# Substitutions in a minibinder against a DUF2795 domain-containing protein

The target is a DUF2795 domain-containing protein from Ktedonobacterales.

Target sequence: MNINPQQIDQVLNSLPYPIGKDNLVQQARQHGANDQIIGMLDKLPNKTFNSADDLKSSLSGLGNLGGIKF

Starting binder sequence: MSKVDRALEIFEELINSPETPEEYKELFRSLRDIVRRMKRNGAESFSELKRDDKLRLTILIIIEALARRQDPSAERIFRRASEALSLLFN

A model of the two together, with the target as the first chain:
């Protein structure tokens, strides 16, 4: 059982675009990510993400994430 | 039992379970705290959260998904967490 694609879009659309990778990582640290999890986010391309679709494409490059499809 | 109550119950289970690795309990406590605020505020879904809690929950969902991919040995724990998260939508 997993969150469906429309719900994933709802989640990703809640981020303040445009958002740089460094800002995304900083937000993750502020909200409880440990260094191991931050290391996963560091695998994202070092770019500014201009939309939820842009970020979703980059997260999909990291594979299907644990039943929460990005 | 409401979906928010059920999600809260699942996160409490995960936090209190000896099978949950300690490194993930802090993540589940952060998720539980947002669900507790949802209940106090009468929010029944993600869309009804205040802006700051939407941002927090969004970040924590991304973190949960990445941790689940990183650690296949904890797949059962994260599958349960994803079940709780799915209750917060619709």
């Amino acid at each position: 059982m997993n969150i469906n694609p429309q719900q994933i879009d709802q989640v990703l659309n809640s981020l303040p675009y445009p958002i740089g990778k460094d800002n995304l990582v900083q937000q993750a640290r502020q909200h409880g990510a440990n260094d191991q999890i931050i290391g996963m986010l560091d695998k994202l391309p070092n770019k500014t993400f201009n939309s939820a679709d842009d970020l979703k494409s980059s997260l999909s490059g990291l594979g299907n994430l644990g039943g929460i499809k990005f | 039992m409401s979906k928010v109550d059920r999600a809260l119950e699942i996160f409490e289970e995960l936090i209190n379970s000896p099978e949950t690795p300690e490194e993930y309990k802090e993540l589940f406590r952060s998720l539980r705290d947002i669900v507790r605020r949802m209940k106090r505020n009468g929010a029944e879904s993600f869309s009804e959260l205040k802006r700051d809690d939407k941002l927090r929950l969004t970040i924590l969902i991304i973190i949960e998904a990445l941790a689940r991919r990183q650690d296949p040995s904890a797949e059962r724990i994260f599958r349960r967490a994803s079940e709780a998260l799915s209750l917060l939508f619709n």

All structures and binding changes described here are computational predictions, not experimental observations.

## Variant 1

Ala67→Met and Glu83→Asp leave the ranking about level with the starting binder, which remains the parent, the design on which each variant is built. Met67 reaches target Ile37, but binder Ile63 loses its contact with that residue, so packing may simply be redistributed. Binder position 83 only grazes the target's N-terminus with either acidic side chain.

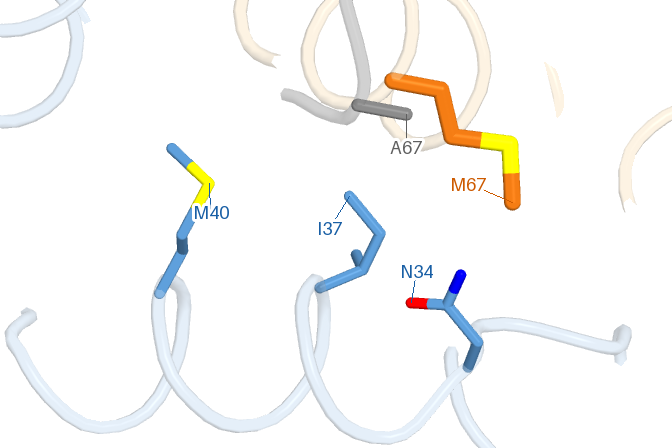
Binder Ala67→Met, with the old side chain in gray, the new one in orange, and target Asn34, Ile37 and Met40 in blue. Each close-up shows one of several predicted models, with close polar atoms joined by dashes; only those that persist from model to model count as bonds in the text.

## Variant 2

With Gln70→Met and Leu85→Val, the binder ranks about the same, and neither substitution is kept. In the parent, Gln70 brushes target Lys43 and Leu85 brushes target Ile3, so there may be little to lose. The variant cannot be placed reliably on the target, leaving its new contacts unknown.

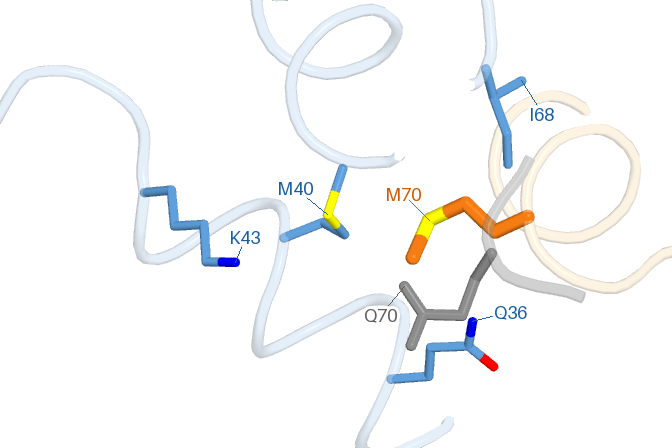
Binder Gln70→Met beside target Gln36, Met40, Lys43 and Ile68.

## Variant 3

The pair Ile59→Gln and Arg68→Ser is computed to be unfavorable. The parent's Ile59 rests against target Gln27 and Ala28, and its Arg68 hydrogen-bonds to the backbone of target Gly66. The variant's binding mode is uncertain, but a polar glutamine could weaken that packing, and serine is probably too short to keep the bond.

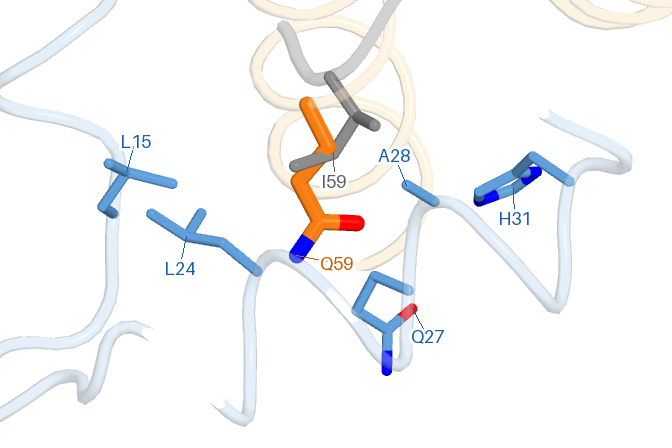
Binder Ile59→Gln with target Leu15, Leu24, Gln27, Ala28 and His31.

## Variant 4

A binder carrying Glu23→Asp, Arg56→Glu and Leu85→Glu ranks worse. Of the original residues, only Arg56 makes substantial contact, lying against target His31. No dependable complex emerges for the variant. Reversing the charge at binder position 56 and placing a carboxylate near the nonpolar target Ile3 are both plausible costs.

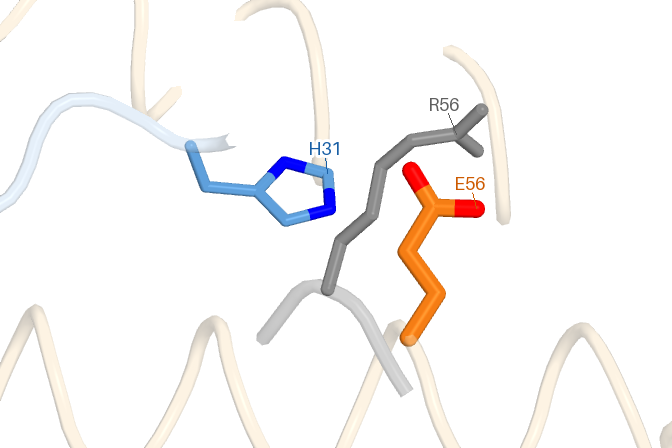
Binder Arg56→Glu next to target His31.

## Variant 5

Leu66→Val is computed to be roughly neutral and is not adopted. Leu66, on binder helix 3, meets target Leu41 in the parent. Valine is shorter but still hydrophobic, which may be enough, although the modelled complex is too uncertain to show whether the contact survives.

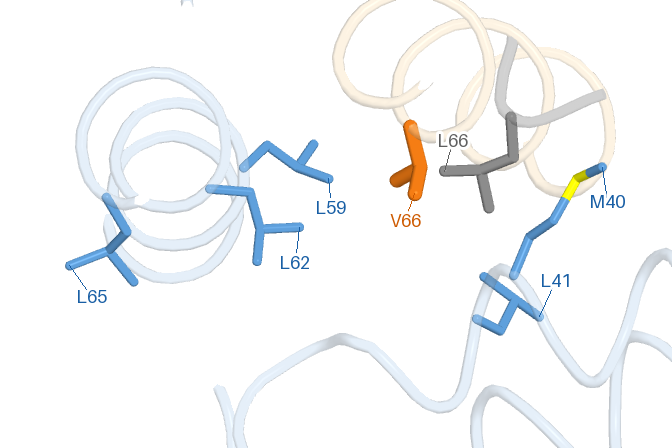
Binder Leu66→Val among target Met40, Leu41, Leu59, Leu62 and Leu65.

## Variant 6

Together, Glu23→Ser, Leu55→Phe and Gln70→Ile are predicted to improve binding, and this variant becomes the parent. Binder Phe55 keeps the leucine's contact with target Leu15 and extends to Pro16 and Gln27. Where Gln70 only skimmed target Lys43, Ile70 settles against target Gln36, Ile37 and Met40. Binder Ser23 remains peripheral.

Added nonpolar packing toward both ends of helix 3 is a likely explanation: aromatic rings sit well against proline, and isoleucine suits greasy neighbors. The contributions of the three substitutions cannot be separated.

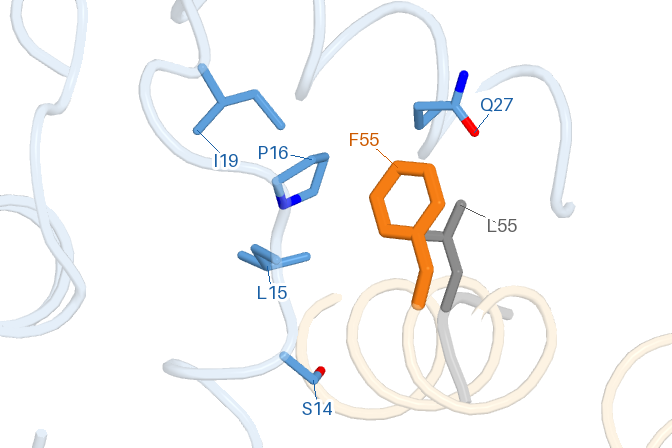
Binder Leu55→Phe with target Ser14, Leu15, Pro16, Ile19 and Gln27.

## Variant 7

Combining Glu26→Phe with Phe46→Ala gives a binder that ranks far worse. In the parent, Glu26 touches target Gly32, while the loop residue Phe46 covers target Gln10, Val11 and Ser14. The variant has no trustworthy placement. Removing the loop's ring probably uncovers that patch, though new bulk at position 26 could also interfere.

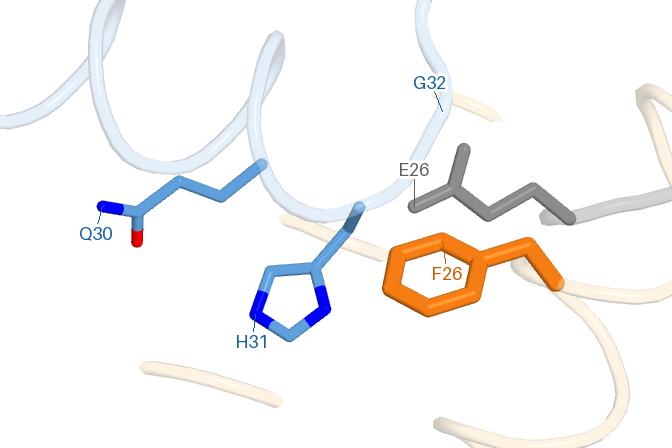
Binder Glu26→Phe near target Gln30, His31 and Gly32.

## Variant 8

Ala65→Leu ranks better and is carried forward. The parent's alanine contacts target Ile68, whereas the leucine reaches target Phe70 in the same C-terminal loop. Elsewhere, binder Ile61 gains contact with target Ile3, binder Arg68 hydrogen-bonds to target Asn2, and binder Arg69 meets target Gly67. The gain belongs to this one substitution, probably because a longer aliphatic side chain engages the target's hydrophobic tail more fully.

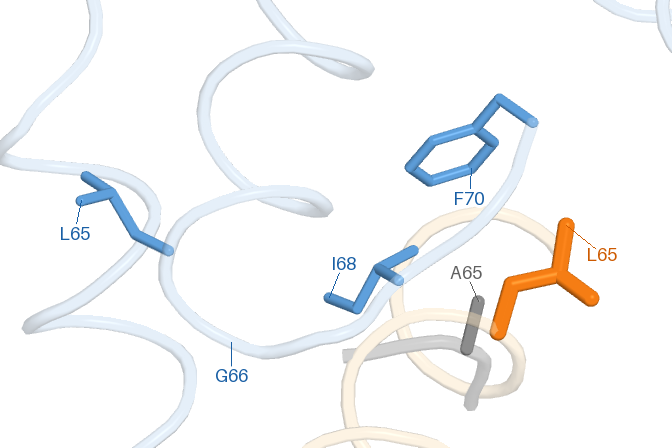
Binder Ala65→Leu beside target Leu65, Gly66, Ile68 and Phe70.

## Variant 9

Thr58→Leu with Leu65→Phe is predicted to impair binding severely. The parent's Thr58 lies against target Val11 and Leu15 and hydrogen-bonds to the Val11 backbone and to Ser14, bonds that a leucine side chain cannot make. Phenylalanine may also be too bulky where binder Leu65 meets target Phe70. Without a reliable model of this complex, either substitution could be responsible.

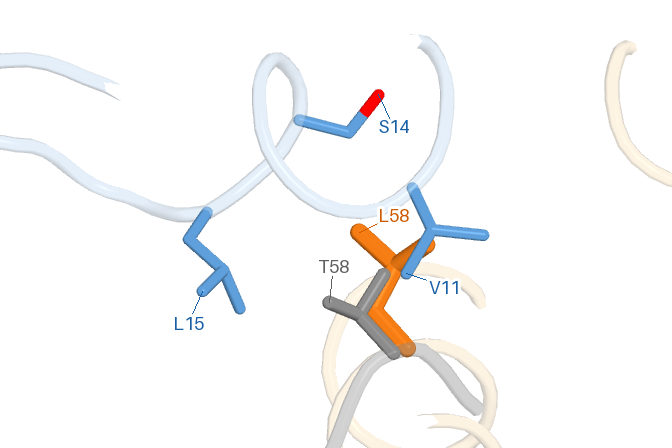
Binder Thr58→Leu with target Val11, Ser14 and Leu15.

## Variant 10

The charge reversal Arg69→Glu makes little difference to the ranking, and the parent keeps arginine. Both side chains lie along target Gly67 and Ile68, although binder Ile61 loses contact with target Ile3 in the variant. The sign of the charge appears unimportant against these uncharged loop residues.

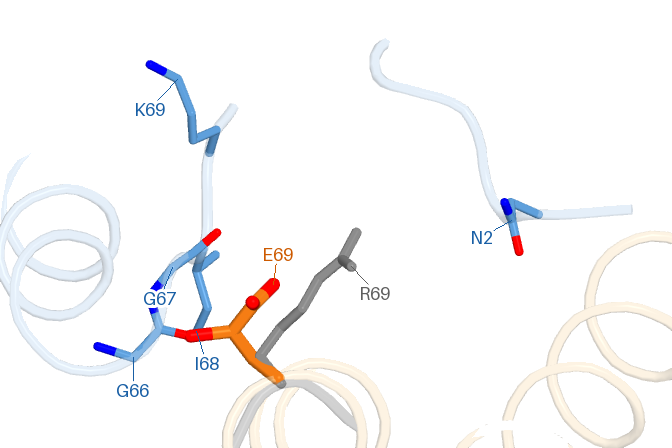
Binder Arg69→Glu near target Asn2, Gly66, Gly67, Ile68 and Lys69.

## Variant 11

The combination of Asn41→Glu, Thr58→Phe and Leu60→Pro is computed to be highly unfavorable. In the parent, Asn41 has no stable target contact, Thr58 bonds to target Val11 and Ser14, and Leu60 leans on target His31. The variant's placement is unresolved. Proline lacks a backbone amide hydrogen and could distort the binder's main contact helix, so the result says little about phenylalanine at position 58 by itself.

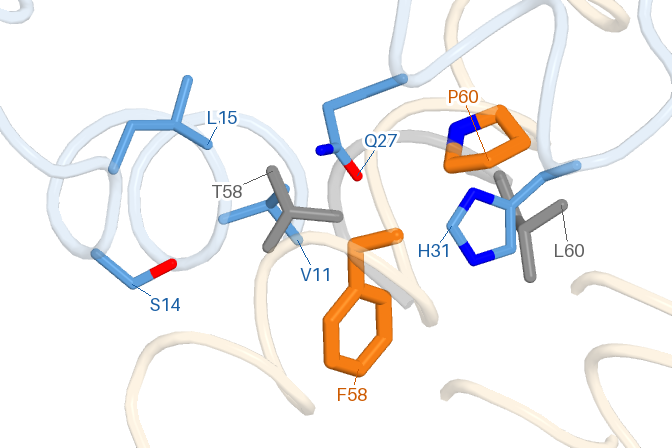
Binder Thr58→Phe and Leu60→Pro with target Val11, Ser14, Leu15, Gln27 and His31.

## Variant 12

On its own, Ile61→Leu ranks worse. Binder Ile61 spans target Ile3 and Val11, while leucine retains only Val11. The bond from binder Arg68 to target Asn2 also disappears, as does the contact of binder Arg69 with target Gly67. Because the two side chains are isomers, the difference probably reflects shape, with isoleucine's branching better suited to the target's N-terminal segment.

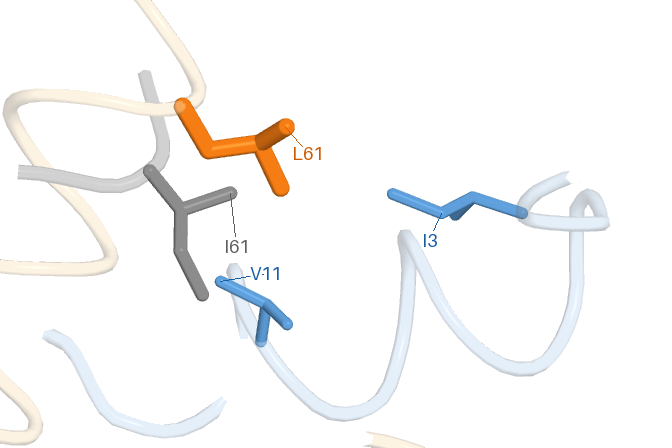
Binder Ile61→Leu next to target Ile3 and Val11.

## Variant 13

Introducing Arg56→Gln, Ile59→Thr and Arg79→Lys is predicted to impair binding greatly. Binder Gln56 stays against target His31 and adds a hydrogen bond to it, and position 79 remains marginal. Binder Thr59 keeps target Gln27 but loses the isoleucine's contact with Ala28. As in variant 3, a polar residue at position 59 may sacrifice useful hydrophobic packing, though neither variant isolates that effect.

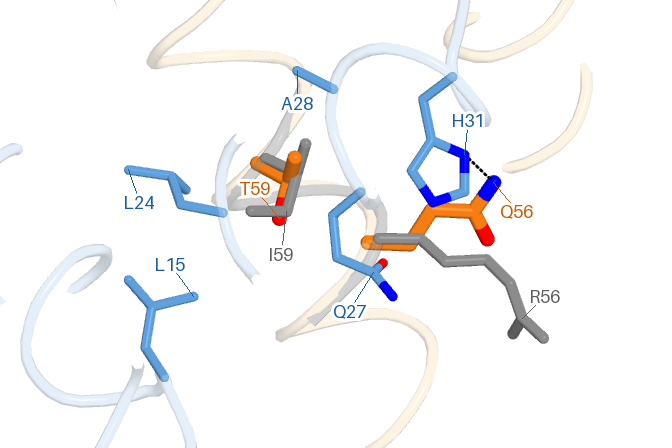
Binder Ile59→Thr and Arg56→Gln with target Leu15, Leu24, Gln27, Ala28 and His31.

## Variant 14

The binder with Ile62→Leu, Arg69→Glu and Ile70→Ala ranks far worse. Leu62 still meets target Leu12, but Glu69 loses the arginine's contacts with target Gly67 and Ile68. Ala70 stays beside target Gln36 and bonds to it through its own backbone, yet no longer reaches target Met40. Since Arg69→Glu alone is about neutral, lost bulk at position 70 or altered shape at 62 is the likelier cause.

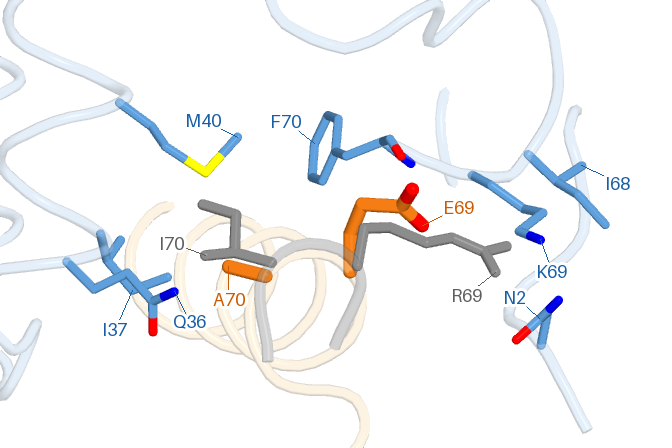
Binder Arg69→Glu and Ile70→Ala with target residues including Gln36, Ile37, Met40 and Ile68.

## Variant 15

Thr58→Phe paired with Phe89→Leu is computed to be highly favorable, and both pass into the new parent. Binder Phe58 gives up the threonine's hydrogen bonds, keeps target Val11 and Leu15, and reaches target Leu12, Leu55 and Leu59. Binder Leu89 retains target Gln7 and Val11 but releases Gln10. Nearby, binder Ile59 gains target Leu24, binder Leu66 gains target Met40, and the backbone of binder Ser86 bonds to target Gln7. Binder Phe55, Ile61 and Ile62 lose some packing.

Burying a ring in this leucine-rich pocket plausibly outweighs the lost bonds, though Leu89 may contribute. The same ring is present in variant 11, which suggests that the accompanying substitutions decide whether it helps.

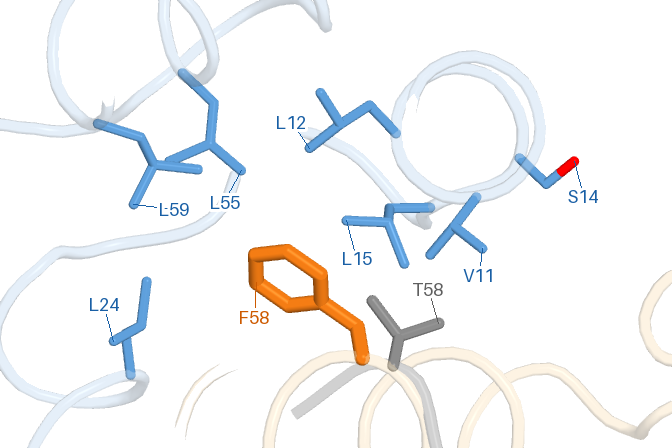
Binder Thr58→Phe among target Val11, Leu12, Ser14, Leu15, Leu24, Leu55 and Leu59.

## Variant 16

With Glu12→Ser, Leu57→Phe and Ala67→Gly, the binder ranks far worse. Its positions 12 and 57 have no stable target contact before or after. Position 67 loses a faint contact with target Ile37, and the backbone bond from binder Ser86 to target Gln7 disappears. These changes hardly explain so large a drop; glycine may destabilize helix 3, or Phe57 may disturb the binder's own packing.

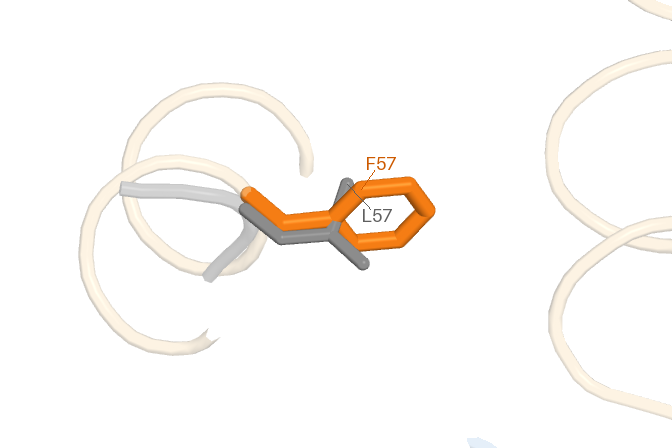
Binder Leu57→Phe, with no target residue close enough to be drawn.

## Variant 17

Glu26→Leu and Leu65→Phe are together predicted to impair binding sharply. Binder Leu26 lies against target His31 and Gly32, where glutamate made only glancing contact, and binder Phe65 adds target Leu65 to the existing contact with Ile68. The added contacts do not account for the outcome. Variant 9 also contains Phe65, hinting that the ring fits poorly, but it is accompanied by another substitution in both cases.

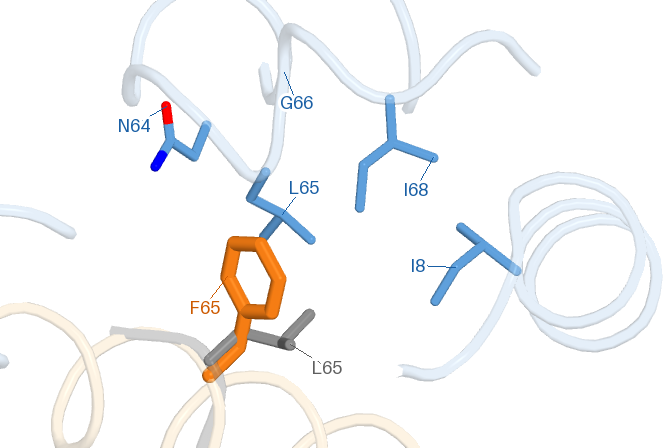
Binder Leu65→Phe beside target Ile8, Asn64, Leu65, Gly66 and Ile68.

## Variant 18

Leu85→Phe with Leu89→Ile ranks far worse than the parent. Binder position 85 contacts target Ile3 either way, and Ile89 adds target Ile3 while keeping Gln7 and Val11. Farther off, binder Ile70 loses target Met40. The local contacts offer no clear explanation, although reshaped side chains on helix 4 might shift how the whole binder sits.

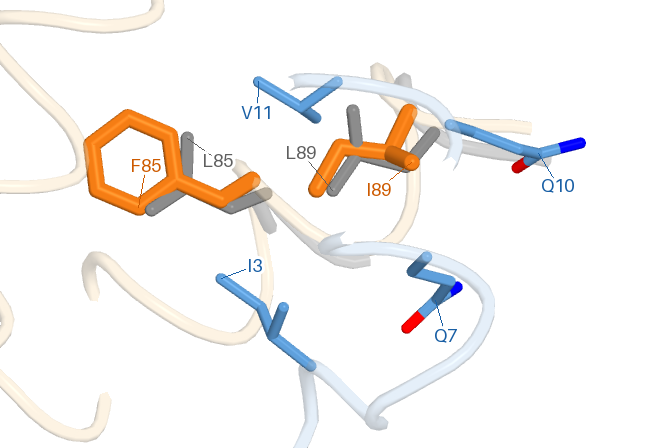
Binder Leu89→Ile and Leu85→Phe with target Ile3, Gln7, Gln10 and Val11.

## Variant 19

The set Phe58→Met, Glu75→Lys and Ser86→Asp is computed to be strongly unfavorable. In the parent, Phe58 occupies the target's leucine-rich pocket, Ser86 hydrogen-bonds to target Gln7, and Glu75 makes no lasting contact. The variant yields no credible arrangement. A flexible methionine may fill the pocket less well, and aspartate may upset the bonding to Gln7.

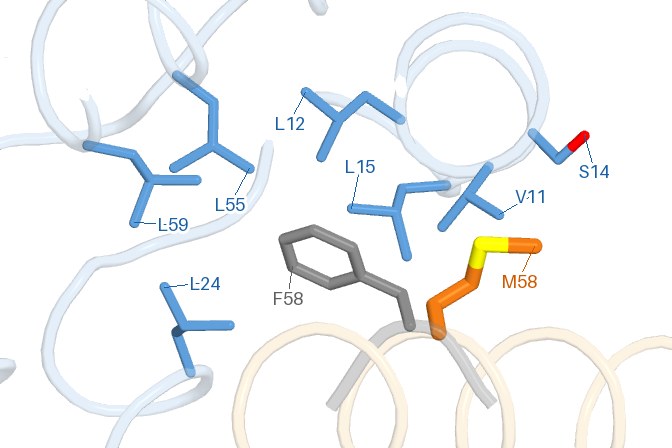
Binder Phe58→Met among target Val11, Leu12, Ser14, Leu15, Leu24, Leu55 and Leu59.

## The best design and what the predictions favor

Variant 15 is the best design overall. It ranks far better than the starting binder, has a confidently predicted interface, and carries Glu23→Ser, Leu55→Phe, Thr58→Phe, Ala65→Leu, Gln70→Ile and Phe89→Leu.

Final binder sequence: MSKVDRALEIFEELINSPETPESYKELFRSLRDIVRRMKRNGAESFSELKRDDKFRLFILIIIELLARRIDPSAERIFRRASEALSLLLN

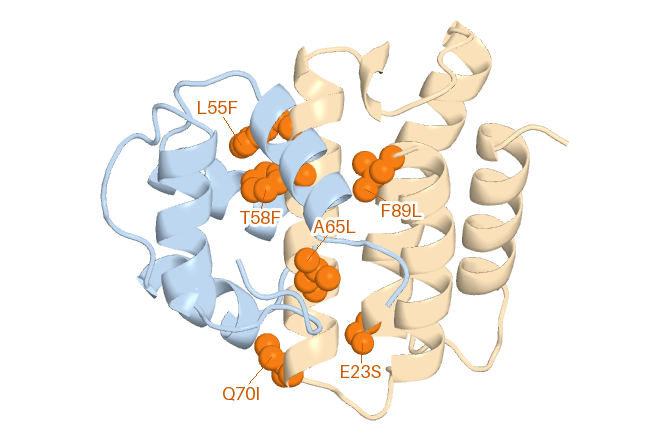
The whole final complex, with the target in pale blue, the binder in pale orange, and side chains that differ from the start as orange spheres.

The predictions favor a continuous hydrophobic face on binder helix 3. At its center, Phe58 sits among target Val11, Leu12, Leu15, Leu55 and Leu59. Toward one end, binder Phe55 covers target Pro16, Ile19 and Gln27, and binder Ile59 meets target Leu24, Gln27 and Ala28. Binder Arg56, Leu60 and Ile63 surround target His31. Toward the other end, binder Leu66 and Ile70 engage target Ile37 and Met40, while binder Leu65 touches the target's C-terminal loop.

Around this face, the favored design places an aromatic Phe46 against target Val11 and Ser14, and leucines at 85 and 89 against target Ile3 and Val11, respectively. Its polar Ser86 and Asn90 hydrogen-bond to target Gln7. Single substitutions support leucine over alanine at binder position 65 and isoleucine over leucine at 61, and suggest tolerance at 66 and 69, all in earlier parents. The other preferences are inferred from grouped substitutions and modelled contacts.

With that caution, the predictions argue against polar residues at binder position 59, alanine at 46 or 70, phenylalanine at 65 or 85, and proline or glycine within helix 3. They favor an intact helix whose nonpolar side chains match the shape of each target patch, with aromatic rings at 55 and 58 and aliphatic side chains at 59, 65 and 70.